A helical minibinder for a Penicillium lipid transfer protein

How do you cover a greasy patch of protein when charged side chains lie along its edges? That was the problem posed by this site on a Penicillium phosphatidylglycerol/phosphatidylinositol transfer protein, where strands and loops presented isoleucine, methionine, proline and aromatic rings alongside lysine, arginine and aspartate. Nothing was measured: every structure and every effect on binding was predicted by a model.

The target: MKFSKFAFPIFLASTLATSTSDFEWKSCGLDSDIFHPLEVEMSPDSPKSGEPVNINFKGTLSKPIEDGSSALVTVHMNFIKIYQKEVDICGDFLDGTGISCPIPPGDLSITKTYMRGFPDFPPMIITTHVKAYTADEADIACLVLMLDKPARFDLK

The starting binder, with three helices and 75 residues: DPLYDEFMEELRAEIREQVREDPDEARRNMELVEQQLERAEREAEERDDEEARKLVRFYRDLLELFREEMRRAAQ

Predicted complex (target, then binder):
């Protein structure tokens, strides 16, 4: 966990590996998961309204990811659930990434691009929970992505 | 803002599906939006700035989406 420059330090905890971004991530998975996340990055750090956004997922696979694998994606805006869908990993998620299933074990880096970007929202917290699993319901990954989206007009 | 309008219409589609699949959860989410709107309105009365106004607009729009889709499903 990283202190903000104005935060009162009443929540001392392990240092998070985030330095300059409104974006944070953590694993909610186990060592037995097929995907072992090393890094999740959003680029650019502070996207303007409508600016394309990239999310890069880096880590390692202990087993291949096969067709039939899916992820339950749940999105909250300021703690209000606004989206929950099961996504075909080998289909919809990988489409446009240049990667296709089966994904072999070993090092993995996947970039997903959201060309439309985000609208000019008020300041809010967007939380995305991703629980991924194989067709046989073996655990692939559990990730929580957190974006604290400030008003863009004030700095840039 | 056309991008905002497009996004809100995408949210309508998601809310419609939520109402169909789990109406009790949709109602709980709508009630949370109502609570958040009340808080945002009180804050905007105390502090009239652009951020406060955007937040009130967002929650009003979101609440209207929930109400419309709940009403539609009840027909």
């Amino acid at each position: 966990m990283k202190f903000s420059k104005f935060a009162f330090p009443i929540f001392l905890a392990s240092t998070l590996a985030t330095s300059t971004s409104d974006f944070e991530w953590k694993s909610c998975g186990l060592d037995s998961d097929i995907f072992h996340p090393l890094e999740v990055e959003m680029s650019p750090d502070s996207p303007k309204s409508g600016e394309p956004v990239n999310i890069n997922f880096k880590g390692t696979l202990s087993k291949p990811i096969e067709d039939g694998s899916s992820a339950l994606v749940t999105v909250h805006m300021n703690f209000i659930k606004i989206y929950q869908k099961e996504v075909d990993i080998c289909g919809d998620f990988l489409d446009g990434t240049g990667i296709s299933c089966p994904i072999p074990p070993g090092d993995l880096s996947i970039t997903k691009t959201y060309m439309r970007g985000f609208p000019d929202f008020p300041p809010m917290i967007i939380t995305t929970h991703v629980k991924a699993y194989t067709a046989d319901e073996a655990d692939i990954a559990c990730l929580v992505l957190m974006l604290d989206k400030p008003a863009r007009f004030d700095l840039k | 803002d056309p991008l905002y309008d497009e996004f809100m219409e995408e949210l309508r589609a998601e809310i419609r599906e939520q109402v169909r699949e789990d109406p009790d959860e949709a109602r709980r989410n709508m009630e949370l939006v109502e609570q958040q709107l009340e808080r945002a309105e009180r804050e905007a009365e105390e502090r009239d700035d652009e951020e406060a106004r955007k937040l009130v607009r967002f929650y009003r729009d979101l609440l209207e989406l929930f109400r419309e889709e709940m009403r539609r499903a009840a027909q």

Each trial mutated the best binder so far, which I will call the incumbent.

The first trial put glycine in place of Leu55. The interaction was predicted to keep about the incumbent's strength, so leucine stayed. This third-helix side chain had rested on target Pro122, which glycine hardly reached, suggesting that the contact was dispensable.

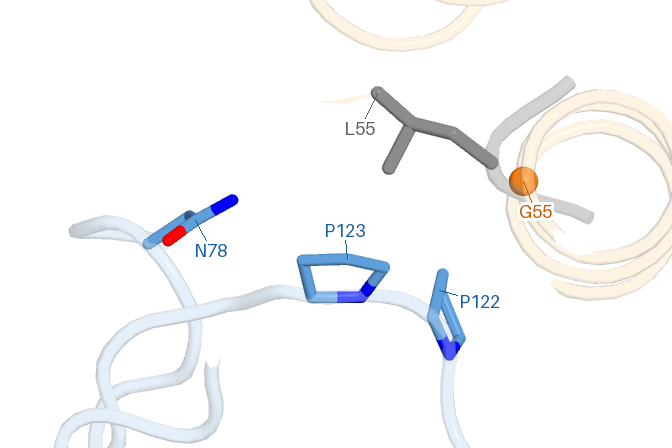
Glycine in place of Leu55 near target Pro122, with the old side chain gray, the new orange and target residues blue. Each close-up shows one of several predicted models, with close polar atoms joined by dashes; the text follows the consensus of the predictions, so the two can differ.

Next came glutamate in place of Asp1, tyrosine in place of Glu25 and isoleucine in place of Lys54. Together they appeared to disfavor predicted binding strongly, and no reliable complex emerged. Glu25 had paired with target Lys81, and Lys54 with target Asp120; neither replacement carried a charge.

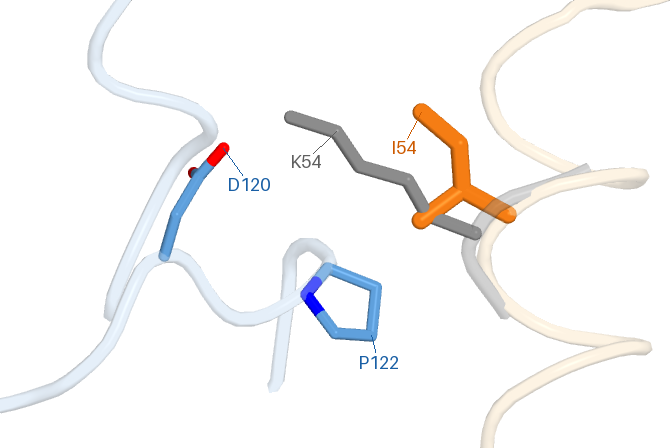
Isoleucine in place of Lys54, overlaid on the earlier pose near target Asp120 and Pro122.

Trial three tried aspartate in place of Glu17, glutamine in place of Asn29 and isoleucine in place of Leu55. The better predicted binder was the incumbent, by far. The contacts did not explain it: Asp17 kept the salt bridge to target Lys85, Gln29 added a hydrogen bond to target Lys81's backbone, and Ile55 reached target Pro123.

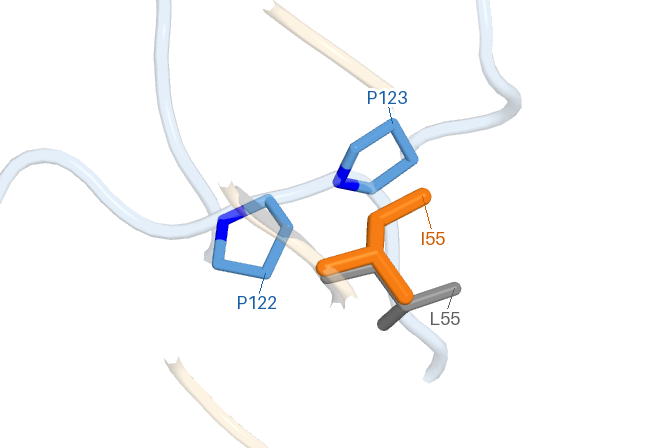
Isoleucine in place of Leu55 beside target Pro122 and Pro123.

With tyrosine in place of Asp1, methionine in place of Lys54 and histidine in place of Tyr59, modelled engagement faded sharply. The binder shifted, and Tyr1 and Met54 settled on target Phe121. That packing perhaps failed to repay the lost salt bridge to target Asp120 and Tyr59's lost hydrogen bond to target Asn78.

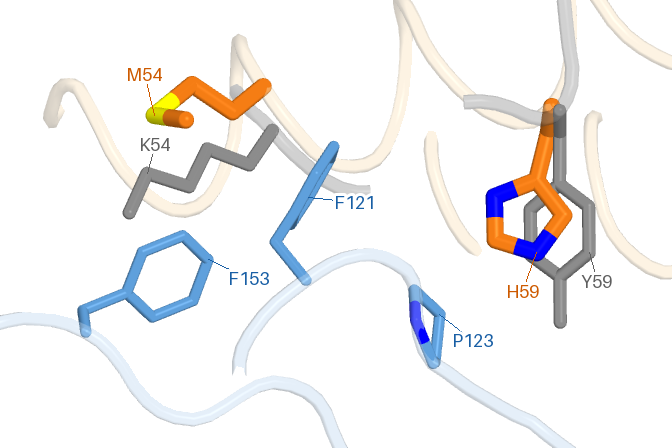
Methionine in place of Lys54 and histidine in place of Tyr59, with target Phe121 and Phe153.

Trial five put leucine in place of Gln18, arginine in place of Glu41 and aspartate in place of Glu51. The predicted interaction gained strength, and this became the incumbent. On the first helix, Leu18 traded a hydrogen bond to target Lys81's backbone for packing across target Lys81, Ile82 and Tyr83. Arg41 made no lasting contact, while Asp51 kept target Pro123 but released Ala151. Extra nonpolar burial was a plausible reason, though no mutation was isolated.

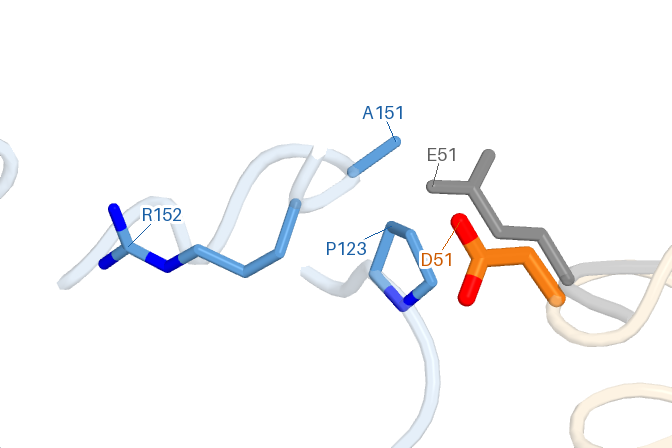
Aspartate in place of Glu51 near target Pro123, Ala151 and Arg152.

Taken on its own, asparagine in place of Gln36 appeared neutral for predicted binding and was not kept. Glutamine had made no persistent contact, and the shorter amide only grazed target Asn78 and Ile80.

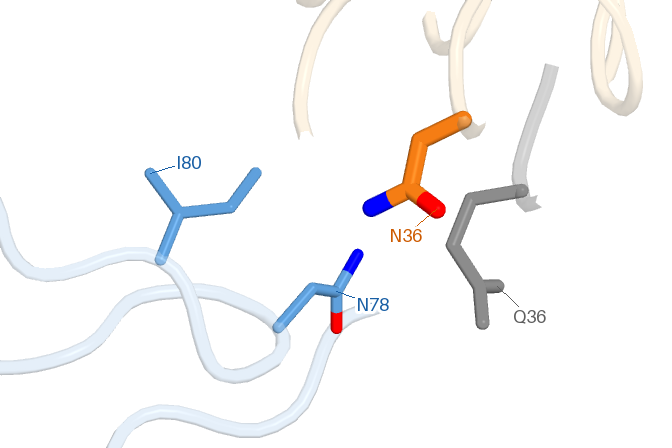
Asparagine in place of Gln36 near target Asn78 and Ile80.

Then came valine in place of Glu10, alanine in place of Tyr59 and proline in place of Leu62. The incumbent was by far the better predicted binder; the variant found no dependable placement. Glu10 had paired with target Arg116, while Tyr59 and Leu62 had covered target Ile80. Proline may also have disrupted the third helix.

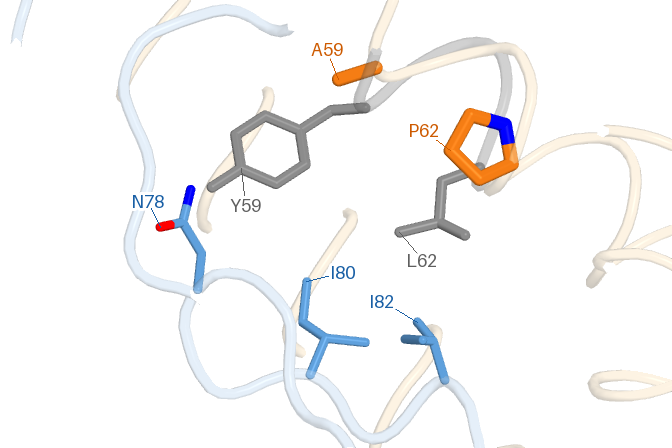
Alanine in place of Tyr59 and proline in place of Leu62, overlaid on the earlier pose near target Asn78 and Ile80.

With serine in place of Leu3, asparagine in place of Glu25 and isoleucine in place of Leu55, predicted engagement fell steeply, again without a trustworthy pose. The leucines had touched target Pro119 and Pro122, respectively, and asparagine lacked Glu25's charge for target Lys81.

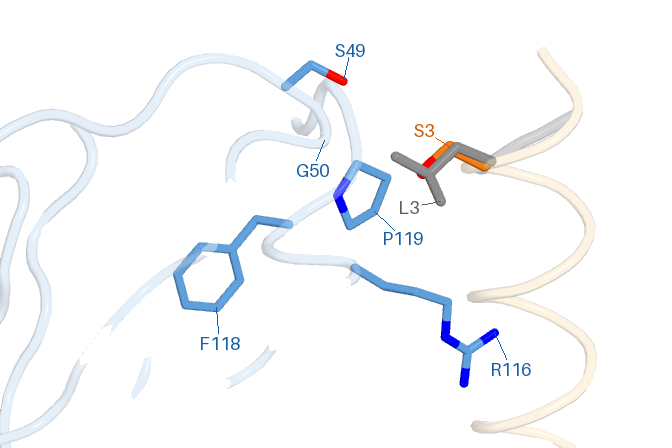
Serine in place of Leu3, overlaid on the earlier pose near target Phe118 and Pro119.

Trial nine used tyrosine in place of Glu10, proline in place of Glu17 and methionine in place of Phe66. The modelled interaction lost strength against the incumbent. Tyr10 exchanged the salt bridge to target Arg116 for packing on target Phe8, Met66 let go of target Ile80, and position 17 stayed out of contact.

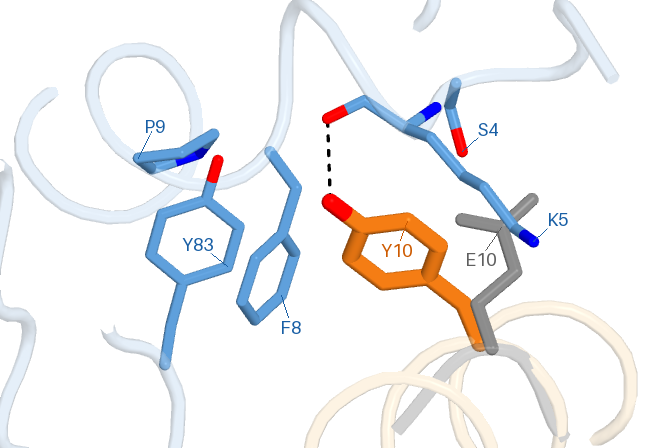
Tyrosine in place of Glu10 beside target Phe8.

Methionine in place of Glu14, arginine in place of Glu25 and glutamate in place of Asn29 together appeared to disfavor predicted binding heavily. Met14 still touched target Tyr83, and Glu29 hydrogen-bonded to target Lys81's backbone. But Arg25 set a positive charge beside that lysine, probably turning attraction into repulsion.

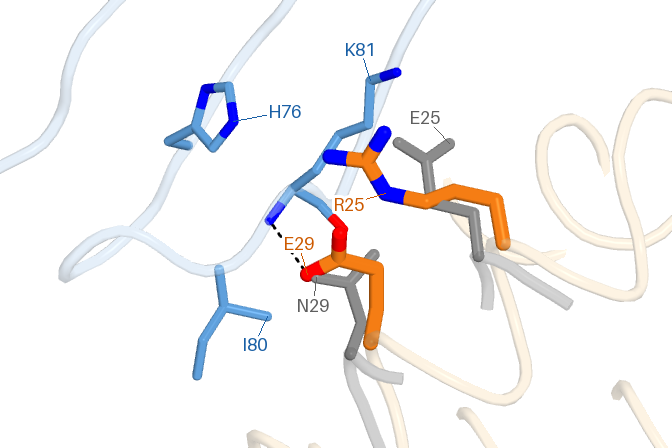
Glutamate in place of Asn29 and arginine in place of Glu25 near target Ile80 and Lys81.

Trial eleven put tryptophan in place of Leu11, alanine in place of Leu32 and serine in place of Tyr59. The prediction strongly preferred the incumbent. Trp11 reached beyond target Ile82 to Met77 and Phe121, and Ala32 still touched target Ile80. However, Ser59 lost both target Asn78 and Ile80, and binder Leu18 lost its packing, perhaps displaced by the bulky indole.

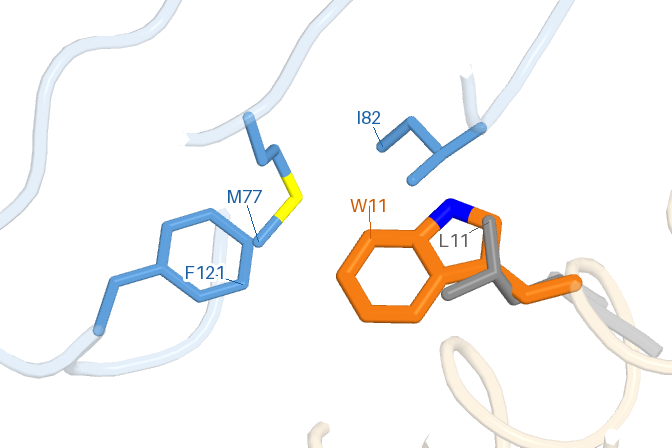
Tryptophan in place of Leu11 among target Met77, Ile82 and Phe121.

With glutamine in place of Tyr4, isoleucine in place of Val33 and isoleucine in place of Phe58, engagement was expected to fade. Ile33 stayed on target Ile80, but Gln4 left target Phe121, and Ile58 no longer reached target Met77 or Met124. Broad rings probably covered this nonpolar surface better.

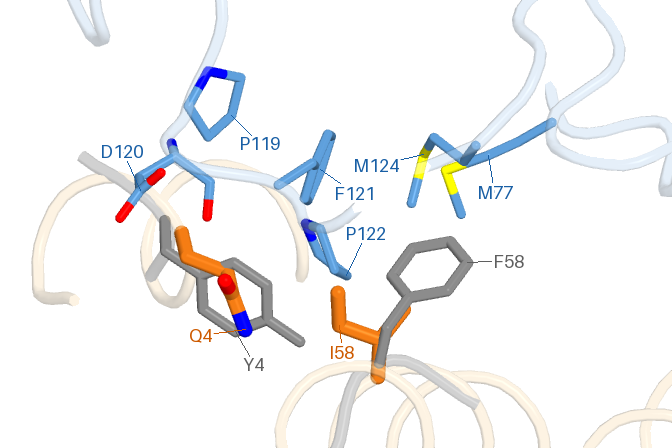
Isoleucine in place of Phe58 and glutamine in place of Tyr4 near target Met77, Phe121 and Met124.

Next were phenylalanine in place of Glu10, methionine in place of Glu25 and leucine in place of Phe66. The predicted interaction lost much of its strength. The salt bridges to target Arg116 and Lys81 disappeared, though Met25 still lay against the lysine. Neither Phe10 nor Leu66 held a contact, and binder Leu18 came away too.

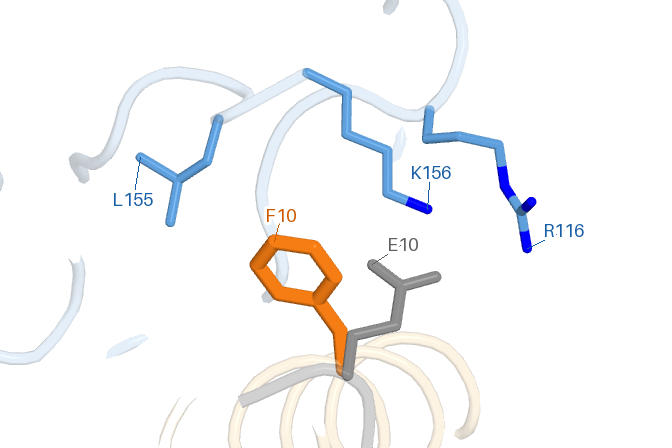
Phenylalanine in place of Glu10 near target Arg116.

Lysine in place of Asn29, alanine in place of Val33 and isoleucine in place of Lys54 jointly appeared very unfavorable to predicted binding. The binder slid, with Lys29 and Ala33 turning from target Ile80 toward Phe79. Ile54 kept target Pro122 but could not pair with Asp120, and binder Glu10 lost target Arg116.

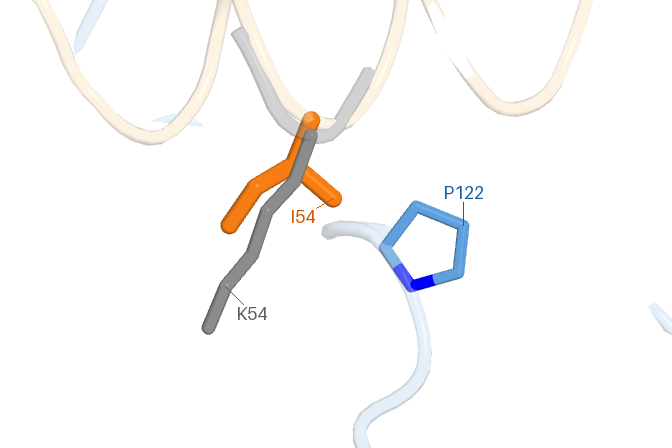
Isoleucine in place of Lys54 beside target Pro122.

Trial fifteen put lysine in place of Glu14. The incumbent was much the better predicted binder. Lysine still touched target Tyr83, but binder Leu18 lost that ring and binder Leu32 lost target Ile80. Positive charge may have been unwelcome near target Lys85.

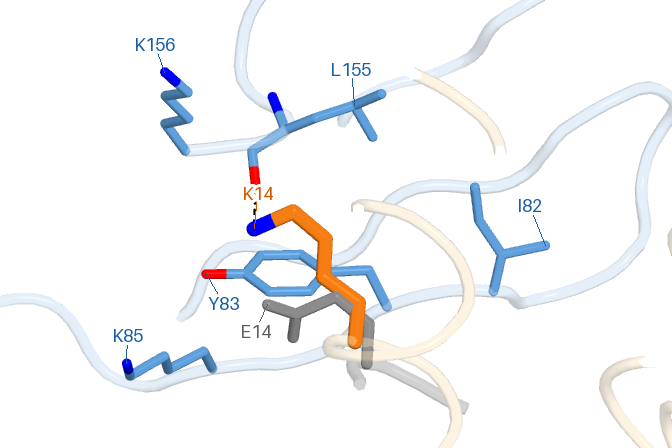
Lysine in place of Glu14 near target Tyr83 and Lys85.

With proline in place of Glu14, modelled engagement intensified, giving a new incumbent. Proline also packed on target Tyr83, while binder Leu3 regained target Arg116 and binder Leu62 reached target Ile82. Proline usually strains a helix; here it may have adjusted the fit, although the contacts, some of them lost, did not settle why.

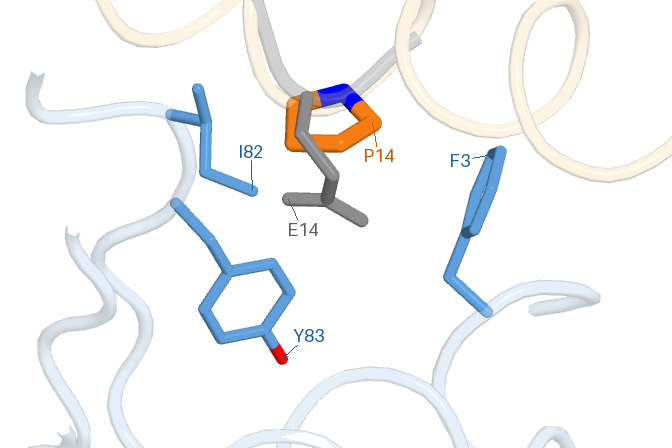
Proline in place of Glu14 beside target Ile82 and Tyr83.

Then came isoleucine in place of Glu6, alanine in place of Val33 and glutamate in place of Lys54. The interaction gained predicted strength, and all three were kept. Ile6 gave up a salt bridge to target Arg116, and Glu54 one to target Asp120 while staying on Pro122, so neither pairing was essential. Ala33 remained on target Ile80, and binder Phe7 and Asn29 gained packing, which may have compensated.

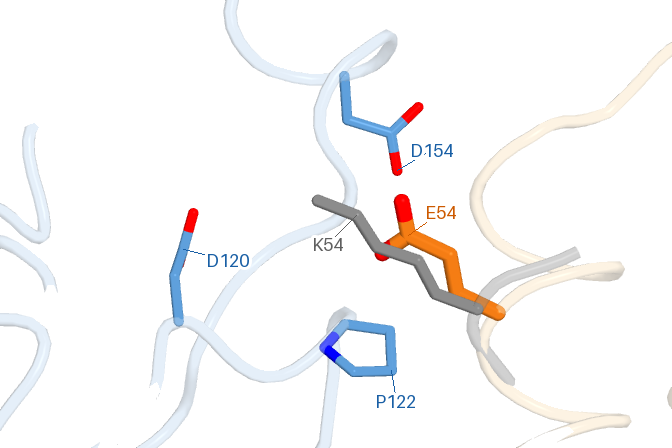
Glutamate in place of Lys54 near target Asp120 and Pro122.

Glutamate in place of Asp49, tyrosine in place of Asp51 and phenylalanine in place of Leu62 together appeared to disfavor predicted binding strongly. Tyr51 packed on target Pro123 and Phe153 but lost aspartate's hydrogen bond to the backbone of target Arg152. Glu49 made no stable contact, and Phe62 kept target Ile80 and Ile82, while binder Leu18 lost its hold on the latter, possibly through crowding.

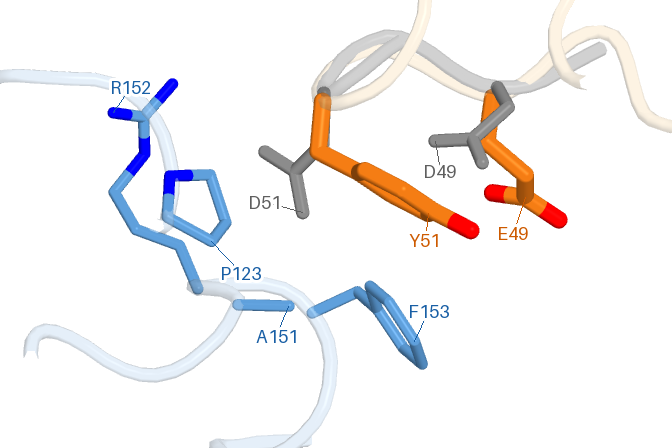
Tyrosine in place of Asp51 and glutamate in place of Asp49 near target Pro123, Arg152 and Phe153.

The best design came from trial seventeen and carried Ile6, Pro14, Leu18, Ala33, Arg41, Asp51 and Glu54. It was predicted to bind far better than the start, with a confidently modelled interface.

Its sequence: DPLYDIFMEELRAPIRELVREDPDEARRNMELAEQQLERARREAEERDDEDARELVRFYRDLLELFREEMRRAAQ

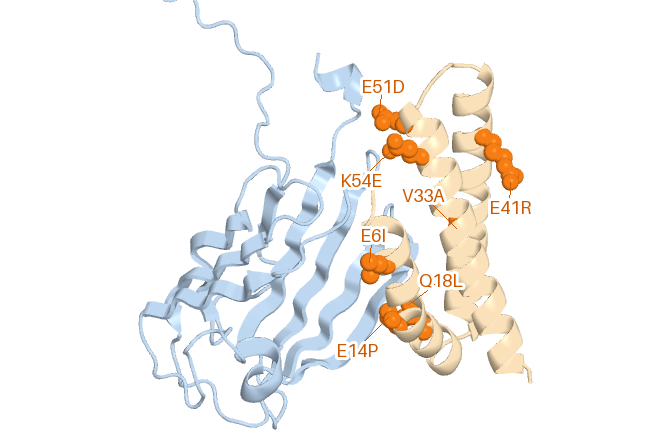
The final complex, with the target pale blue, the binder pale orange and side chains changed from the start as orange spheres.

So what did this target want? The predictions favored a nonpolar center: binder rings at 4, 7 and 58 over target Phe121 and the neighboring methionines, leucines at 18, 32 and 62 along target Ile80 to Ile82, and Tyr59 hydrogen-bonded to target Asn78. At the edges they favored binder Glu10 facing target Arg116, Glu25 facing target Lys81, Asp51 at target Arg152's backbone, and Pro14 against target Tyr83. They argued against lysine at 14 and, less directly because those mutations came in groups, against removing those acids, replacing the central rings with smaller side chains, or adding bulk at 11 and 62.